# Mutating a minibinder against D,D-heptose 1,7-bisphosphate phosphatase

The target was D,D-heptose 1,7-bisphosphate phosphatase from the Parcubacteria group.

Target sequence: MEKYLILDRDGVLIKDKGYVHKIKDLELLPGVVEGLQKFRDAGYKFIVISNQAGIARGLYTRRDAERFNNKLKAILASDGIVLEKFYYCEHHPDINGRCNCRKPATGLVTKAVEEFEINLSDACFIGDKDCDIELGKNCGGITVLIDSGQYPNSVQPDFKAKNLEHAFELLKNR

Starting binder: RRLLRALERQGLDRDDGFGEVELRLRYRVDGRDREADVTVVYDEEEDEVWLIVPDPRNPNAERVLKLNRDERDRLERQIRR

All structures and binding effects here are model predictions, and experiments might show otherwise.

## Histidine in place of Gln10, phenylalanine in place of Glu20

The binder's Gln10 had no steady target contact. Its Glu20 hydrogen-bonded to target Asn70 and, through its backbone, Arg63, while lying against Arg67 and near Glu66.

Predicted affinity rose, and both mutations were kept. Phe20 packed against target Arg63, Glu66 and Arg67, and binder Glu22 gained a salt bridge to that Arg63. Replacing a repelled charge with a ring that covered these side chains' hydrocarbon stems probably helped.

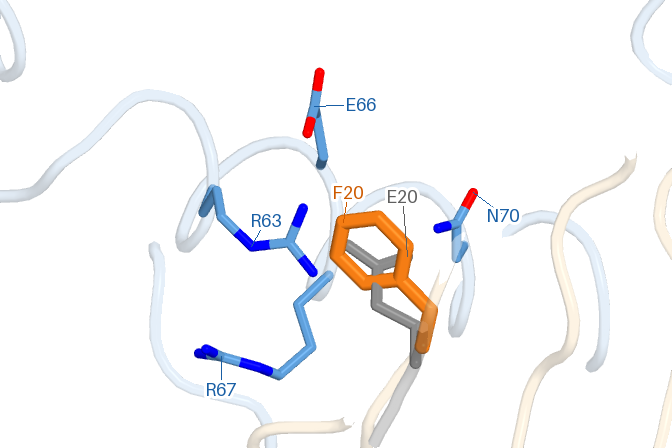
Phenylalanine (orange) in place of Glu20 (gray), with target Arg63, Glu66, Arg67 and Asn70 in blue. In every panel, a dashed line is a polar contact in that particular model; only those that persist from model to model count as bonds in the text.

## Phenylalanine in place of Leu12, isoleucine in place of Leu65

Neither binder leucine touched the target consistently. The modelled interface improved, making this mutant the best design so far. Neither replacement made steady contact, and binder Phe20 lost its backbone hydrogen bond, so the contacts did not explain the gain.

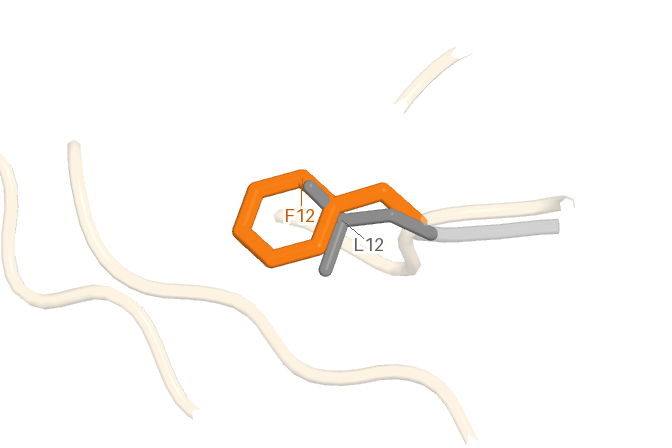
Phenylalanine in place of Leu12, with no target residue near enough to draw.

## Alanine in place of Asp15, leucine in place of Phe20

Binder Asp15 touched target Ile23 and Arg67 and hydrogen-bonded to Ile23's backbone, while Phe20 covered target Arg63, Glu66 and Arg67.

Predicted binding was much weaker. Leu20 kept the ring's partners and added target Asn70, but Ala15 retained only Arg67. Alanine's inability to form a side-chain hydrogen bond may have contributed.

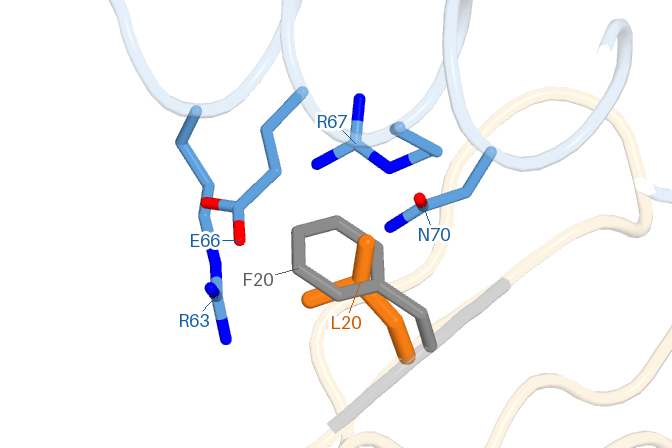
Leucine in place of Phe20, with target Arg63, Glu66, Arg67 and Asn70.

## Leucine in place of Phe18, serine in place of Glu22

Binder Phe18 nestled among target Ile23, Arg67, Asn70 and Lys71, and Glu22 paired with target Arg63.

The modelled interaction got weaker. Leu18 gained a backbone hydrogen bond to Arg67 but lost Ile23 and Asn70, and Ser22 made no steady contact. Both smaller side chains probably lacked reach.

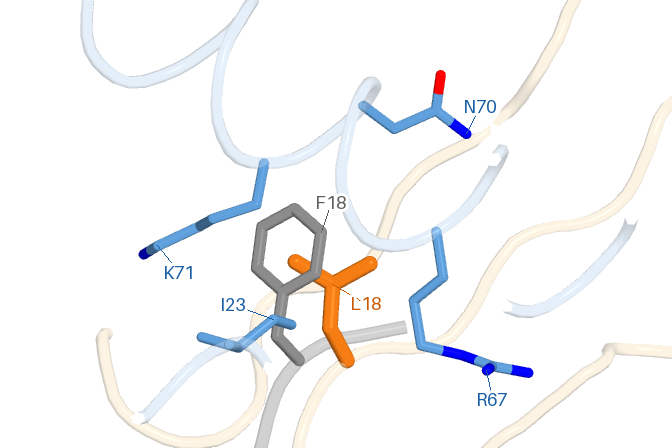
Leucine in place of Phe18, with target Ile23, Arg67, Asn70 and Lys71.

## Tyrosine in place of Phe18, leucine in place of Glu22

This mutant changed the same binder ring beside target Ile23 and the same partner of target Arg63.

Predicted affinity fell sharply. Tyr18 hydrogen-bonded to the target backbone at Asn70 and Lys71 but left Arg67, and Leu22 found no lasting partner. Accommodating the hydroxyl may have displaced the ring.

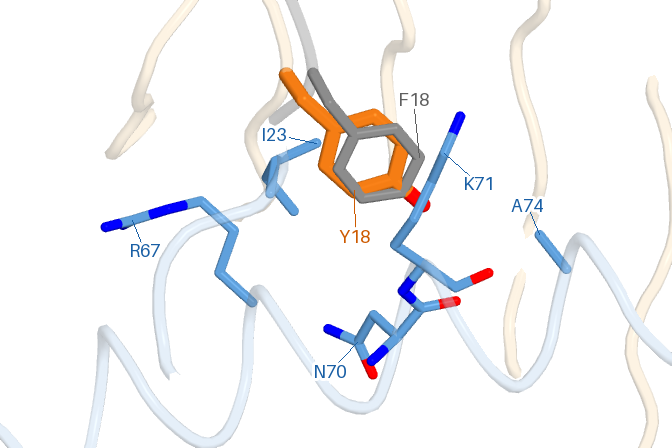
Tyrosine in place of Phe18, with target Ile23, Arg67, Asn70, Lys71 and Ala74.

## Glutamate in place of Asp13, glutamine in place of Val41

Binder Asp13, on the first strand, formed salt bridges with target Arg63 and Arg67. Val41 rested against target Asn70.

The modelled interface deteriorated greatly. Gln41 still met Asn70, but Glu13 lost both bridges and only grazed Arg67. Its extra methylene probably misplaced the charge.

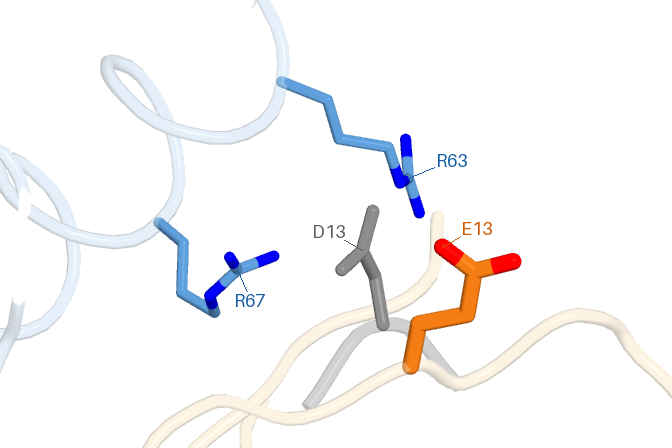
Glutamate in place of Asp13, with target Arg63 and Arg67.

## Tyrosine in place of Asp15, arginine in place of Ala61

Binder Asp15 contacted target Ile23 and Arg67, while Ala61, in a loop, touched target Phe116.

Predicted binding was far weaker. Tyr15 lost Ile23. Arg61 gained salt bridges to target Glu2 and Glu84 and a hydrogen bond to Tyr4, but approached the positive Lys45, and binder Glu62 lost its backbone bond to Glu84. These costs apparently outweighed the new bonds.

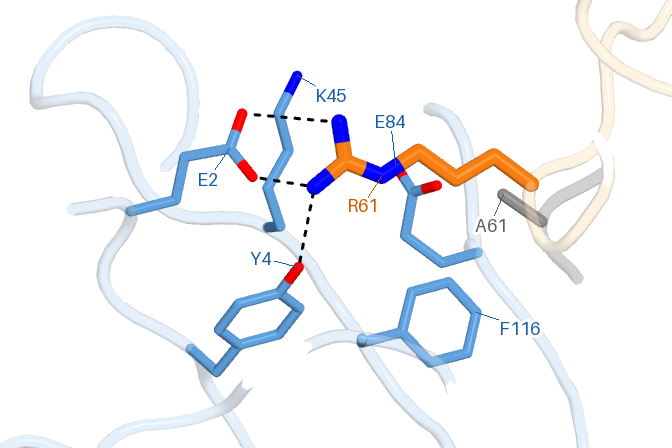
Arginine in place of Ala61, with target Glu2, Tyr4, Lys45, Glu84 and Phe116.

## Arginine in place of Phe18, leucine in place of Phe20

These rings on the binder's second strand lay along the target helix from Arg63 to Lys71.

The modelled interaction got much weaker. The mutant could not be placed reliably, leaving its contacts unknown. Repulsion of Arg18 by target Arg67 and Lys71 was one possible cause.

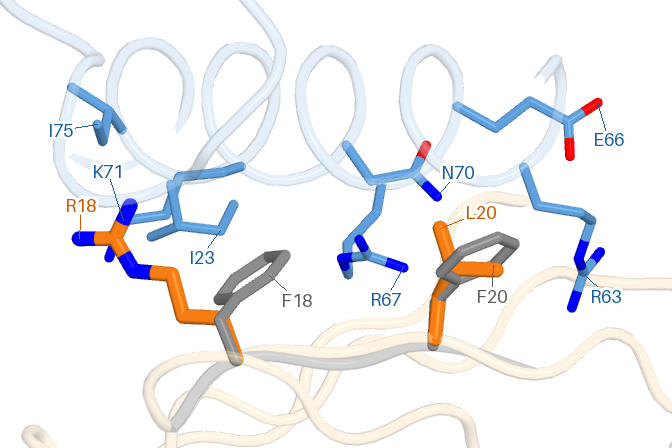
Arginine in place of Phe18 and leucine in place of Phe20, overlaid on the earlier pose, with target Ile23, Arg63, Glu66, Arg67 and Lys71.

## Tyrosine in place of Glu22, tryptophan in place of Val64

Binder Glu22 paired with target Arg63, and Val64 touched target Ala77.

Predicted affinity fell. Tyr22 traded the salt bridge for a hydrogen bond to target Glu66. Trp64 spread over target Lys73, Ala74 and Ala77, while binder Trp50 lost Ala74 and binder Ile52 lost target Asn70, suggesting that the bulky ring crowded its neighbors.

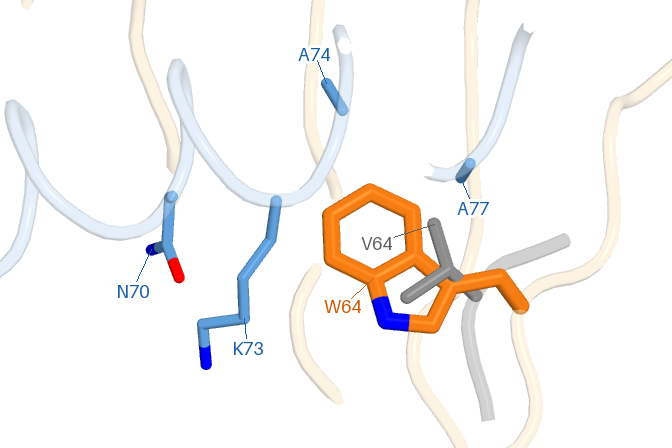
Tryptophan in place of Val64, with target Asn70, Lys73, Ala74 and Ala77.

## Phenylalanine in place of Val29, leucine in place of Val41

Binder Val29 had no regular target partner, whereas Val41 met target Asn70.

Predicted binding was stronger, and both mutations joined the best design so far. Phe29 made no steady contact and Leu41 kept Asn70, but the binder's own Arg63 now touched target Val82 and formed a salt bridge with Glu84. The benefit may therefore have been indirect.

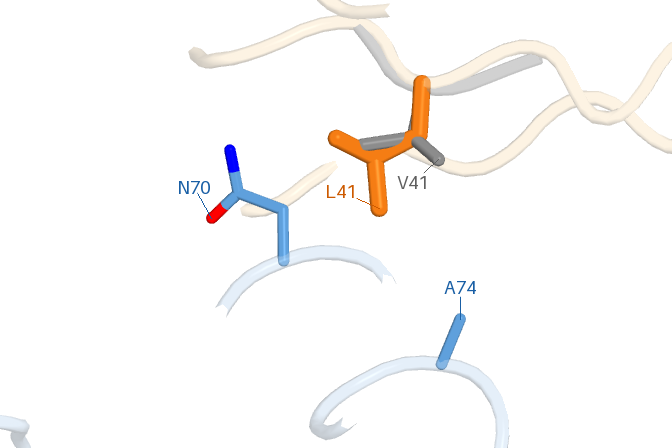
Leucine in place of Val41, with target Asn70 and Ala74.

## Histidine in place of Glu22, isoleucine in place of Glu62

These binder glutamates paired with target Arg63 and Lys73, respectively. Glu62 also shared a backbone hydrogen bond with target Glu84.

The modelled interface deteriorated. His22 hydrogen-bonded to target Glu66, and Ile62 merely leaned on Lys73 and Glu84, probably a poor exchange for the charge pairs and backbone bond.

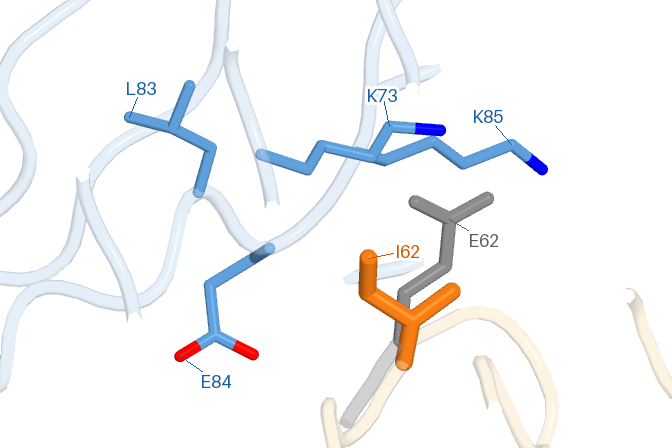
Isoleucine in place of Glu62, with target Lys73, Leu83, Glu84 and Lys85.

## Tyrosine in place of Asp43, asparagine in place of Ile52

Binder Asp43 formed a salt bridge with target Lys71, and Ile52 packed against target Asn70.

Predicted affinity fell steeply. Tyr43 touched Lys71 and hydrogen-bonded to the target backbone at Ala74 and Ile75, while Asn52 only brushed target Asn70 and Lys73. The lost charge, the lost nonpolar packing or both could have been responsible.

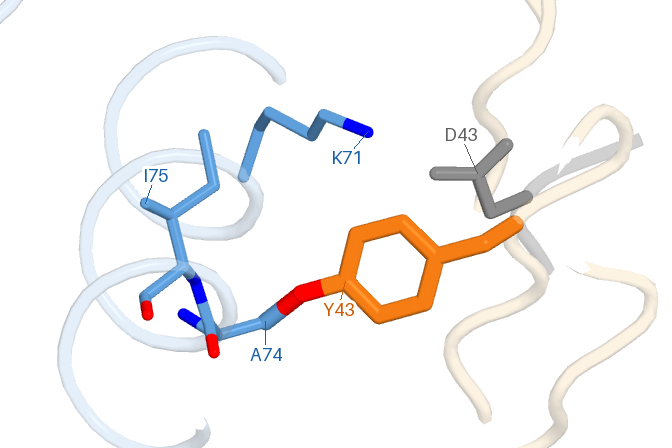
Tyrosine in place of Asp43, with target Lys71, Ala74 and Ile75.

## Tyrosine in place of Phe20, histidine in place of binder Arg63

Binder Phe20 covered target Arg63, Glu66 and Arg67. The binder's Arg63 engaged target Val82 and Glu84, near Lys45.

The modelled interaction got far weaker. Tyr20 hydrogen-bonded to Glu66 but left target Arg63, His63 made no steady contact, and binder Glu62 lost its backbone bond. Two separate patches seemed to have loosened together.

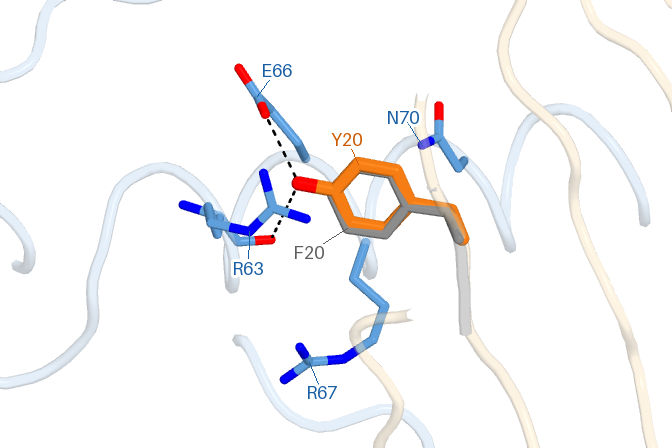
Tyrosine in place of Phe20, with target Arg63, Glu66, Arg67 and Asn70.

## Threonine in place of Trp50, aspartate in place of Asn68

Binder Trp50 lay against target Ala74 and Ser78, while Asn68 had no steady target partner.

Predicted binding was about the same, and neither mutation was kept. Neither new residue engaged the target, suggesting that the tryptophan contributed little despite its size.

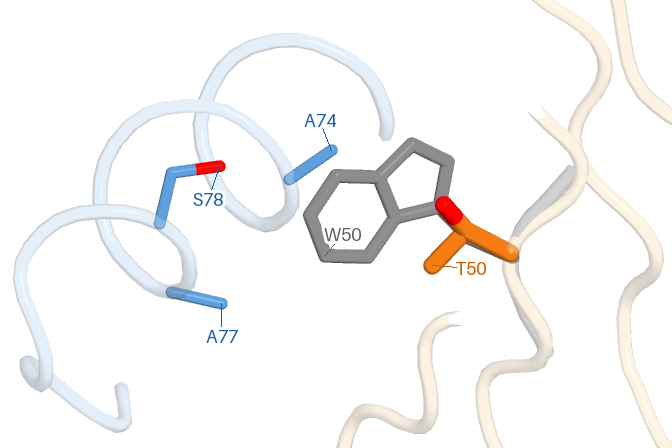
Threonine in place of Trp50, with target Ala74, Ala77 and Ser78.

## Histidine in place of Thr39, isoleucine in place of Asn60

Binder Thr39 grazed target Asn70, and Asn60 touched target Glu115 and Phe116.

Predicted affinity was essentially unchanged, and the best design so far stood. His39 hydrogen-bonded to Asn70 and Ile60 added target Lys85, but binder Glu22 lost its salt bridge. Gains and losses may have cancelled.

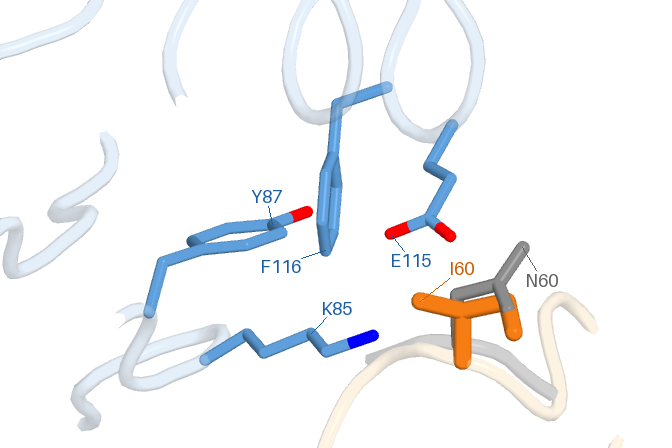
Isoleucine in place of Asn60, with target Lys85, Tyr87, Glu115 and Phe116.

## Lysine in place of Ile52, asparagine in place of Glu62

Binder Ile52 met target Asn70, while Glu62 held target Lys73 and Glu84.

Predicted binding was much weaker, and no reliable arrangement of the complex emerged. Adding a positive charge and removing a negative one plausibly suited this lysine- and arginine-rich helix poorly.

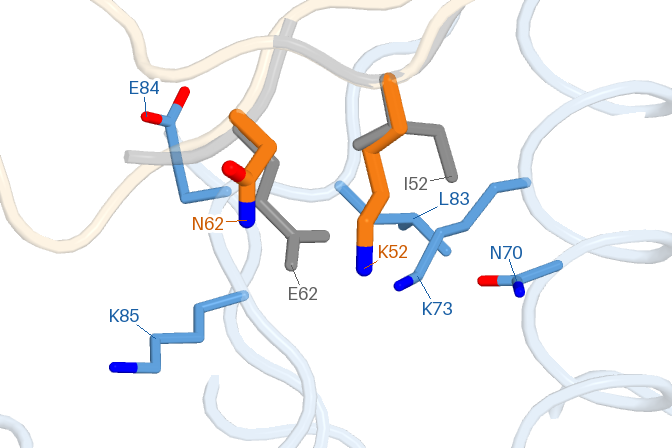
Lysine in place of Ile52 and asparagine in place of Glu62, overlaid on the earlier pose, with target Asn70, Lys73, Leu83, Glu84 and Lys85.

## Glutamate in place of Asp13, aspartate in place of Phe18

Binder Asp13 bridged target Arg63 and Arg67, and Phe18 sat among target Ile23, Arg67, Asn70 and Lys71.

The modelled interface deteriorated. Glu13 kept only Arg63, and Asp18 paired with Lys71 but lost Asn70. Although binder Asp15 now bridged both arginines, new charge pairs apparently could not replace the original fit.

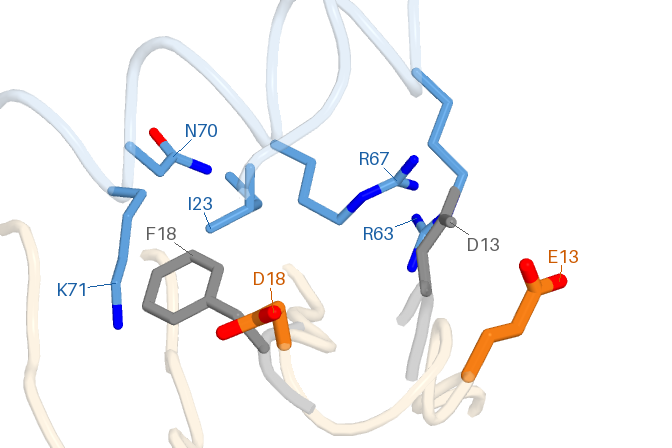
Glutamate in place of Asp13 and aspartate in place of Phe18, with target Ile23, Arg63, Arg67, Asn70 and Lys71.

## The final design

The best design overall carried His10, Phe12, Phe20, Phe29, Leu41 and Ile65, and its predicted binding was far stronger than the starting binder's.

Final sequence: RRLLRALERHGFDRDDGFGFVELRLRYRFDGRDREADVTVLYDEEEDEVWLIVPDPRNPNAERVIKLNRDERDRLERQIRR

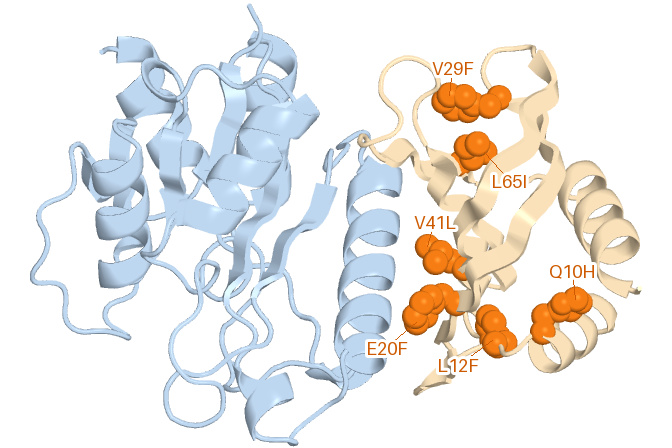
The final complex, with the target pale blue, the binder pale orange and mutated side chains as orange spheres.

## What this target wants from a binder

Because mutations came in pairs, preferences at single positions remain inferences. The predictions favored acidic binder residues facing the target's positive helix: Asp13 for Arg63 and Arg67, Glu22 for Arg63, Asp43 for Lys71 and Glu62 for Lys73. They also favored nonpolar packing along that helix, with phenylalanines at binder positions 18 and 20 and aliphatic side chains at 41, 52 and 64. Binder Glu62 and Arg63 held the target loop at Glu84, and binder Asp15 appeared worth keeping, whereas Trp50 seemed replaceable.

The predictions disfavored mutants that replaced either interface phenylalanine, even with tyrosine, lengthened Asp13, enlarged Val64, or put positive charge at binder positions 18, 52 or 61. New hydrogen bonds and salt bridges often failed to raise predicted affinity when existing contacts were lost.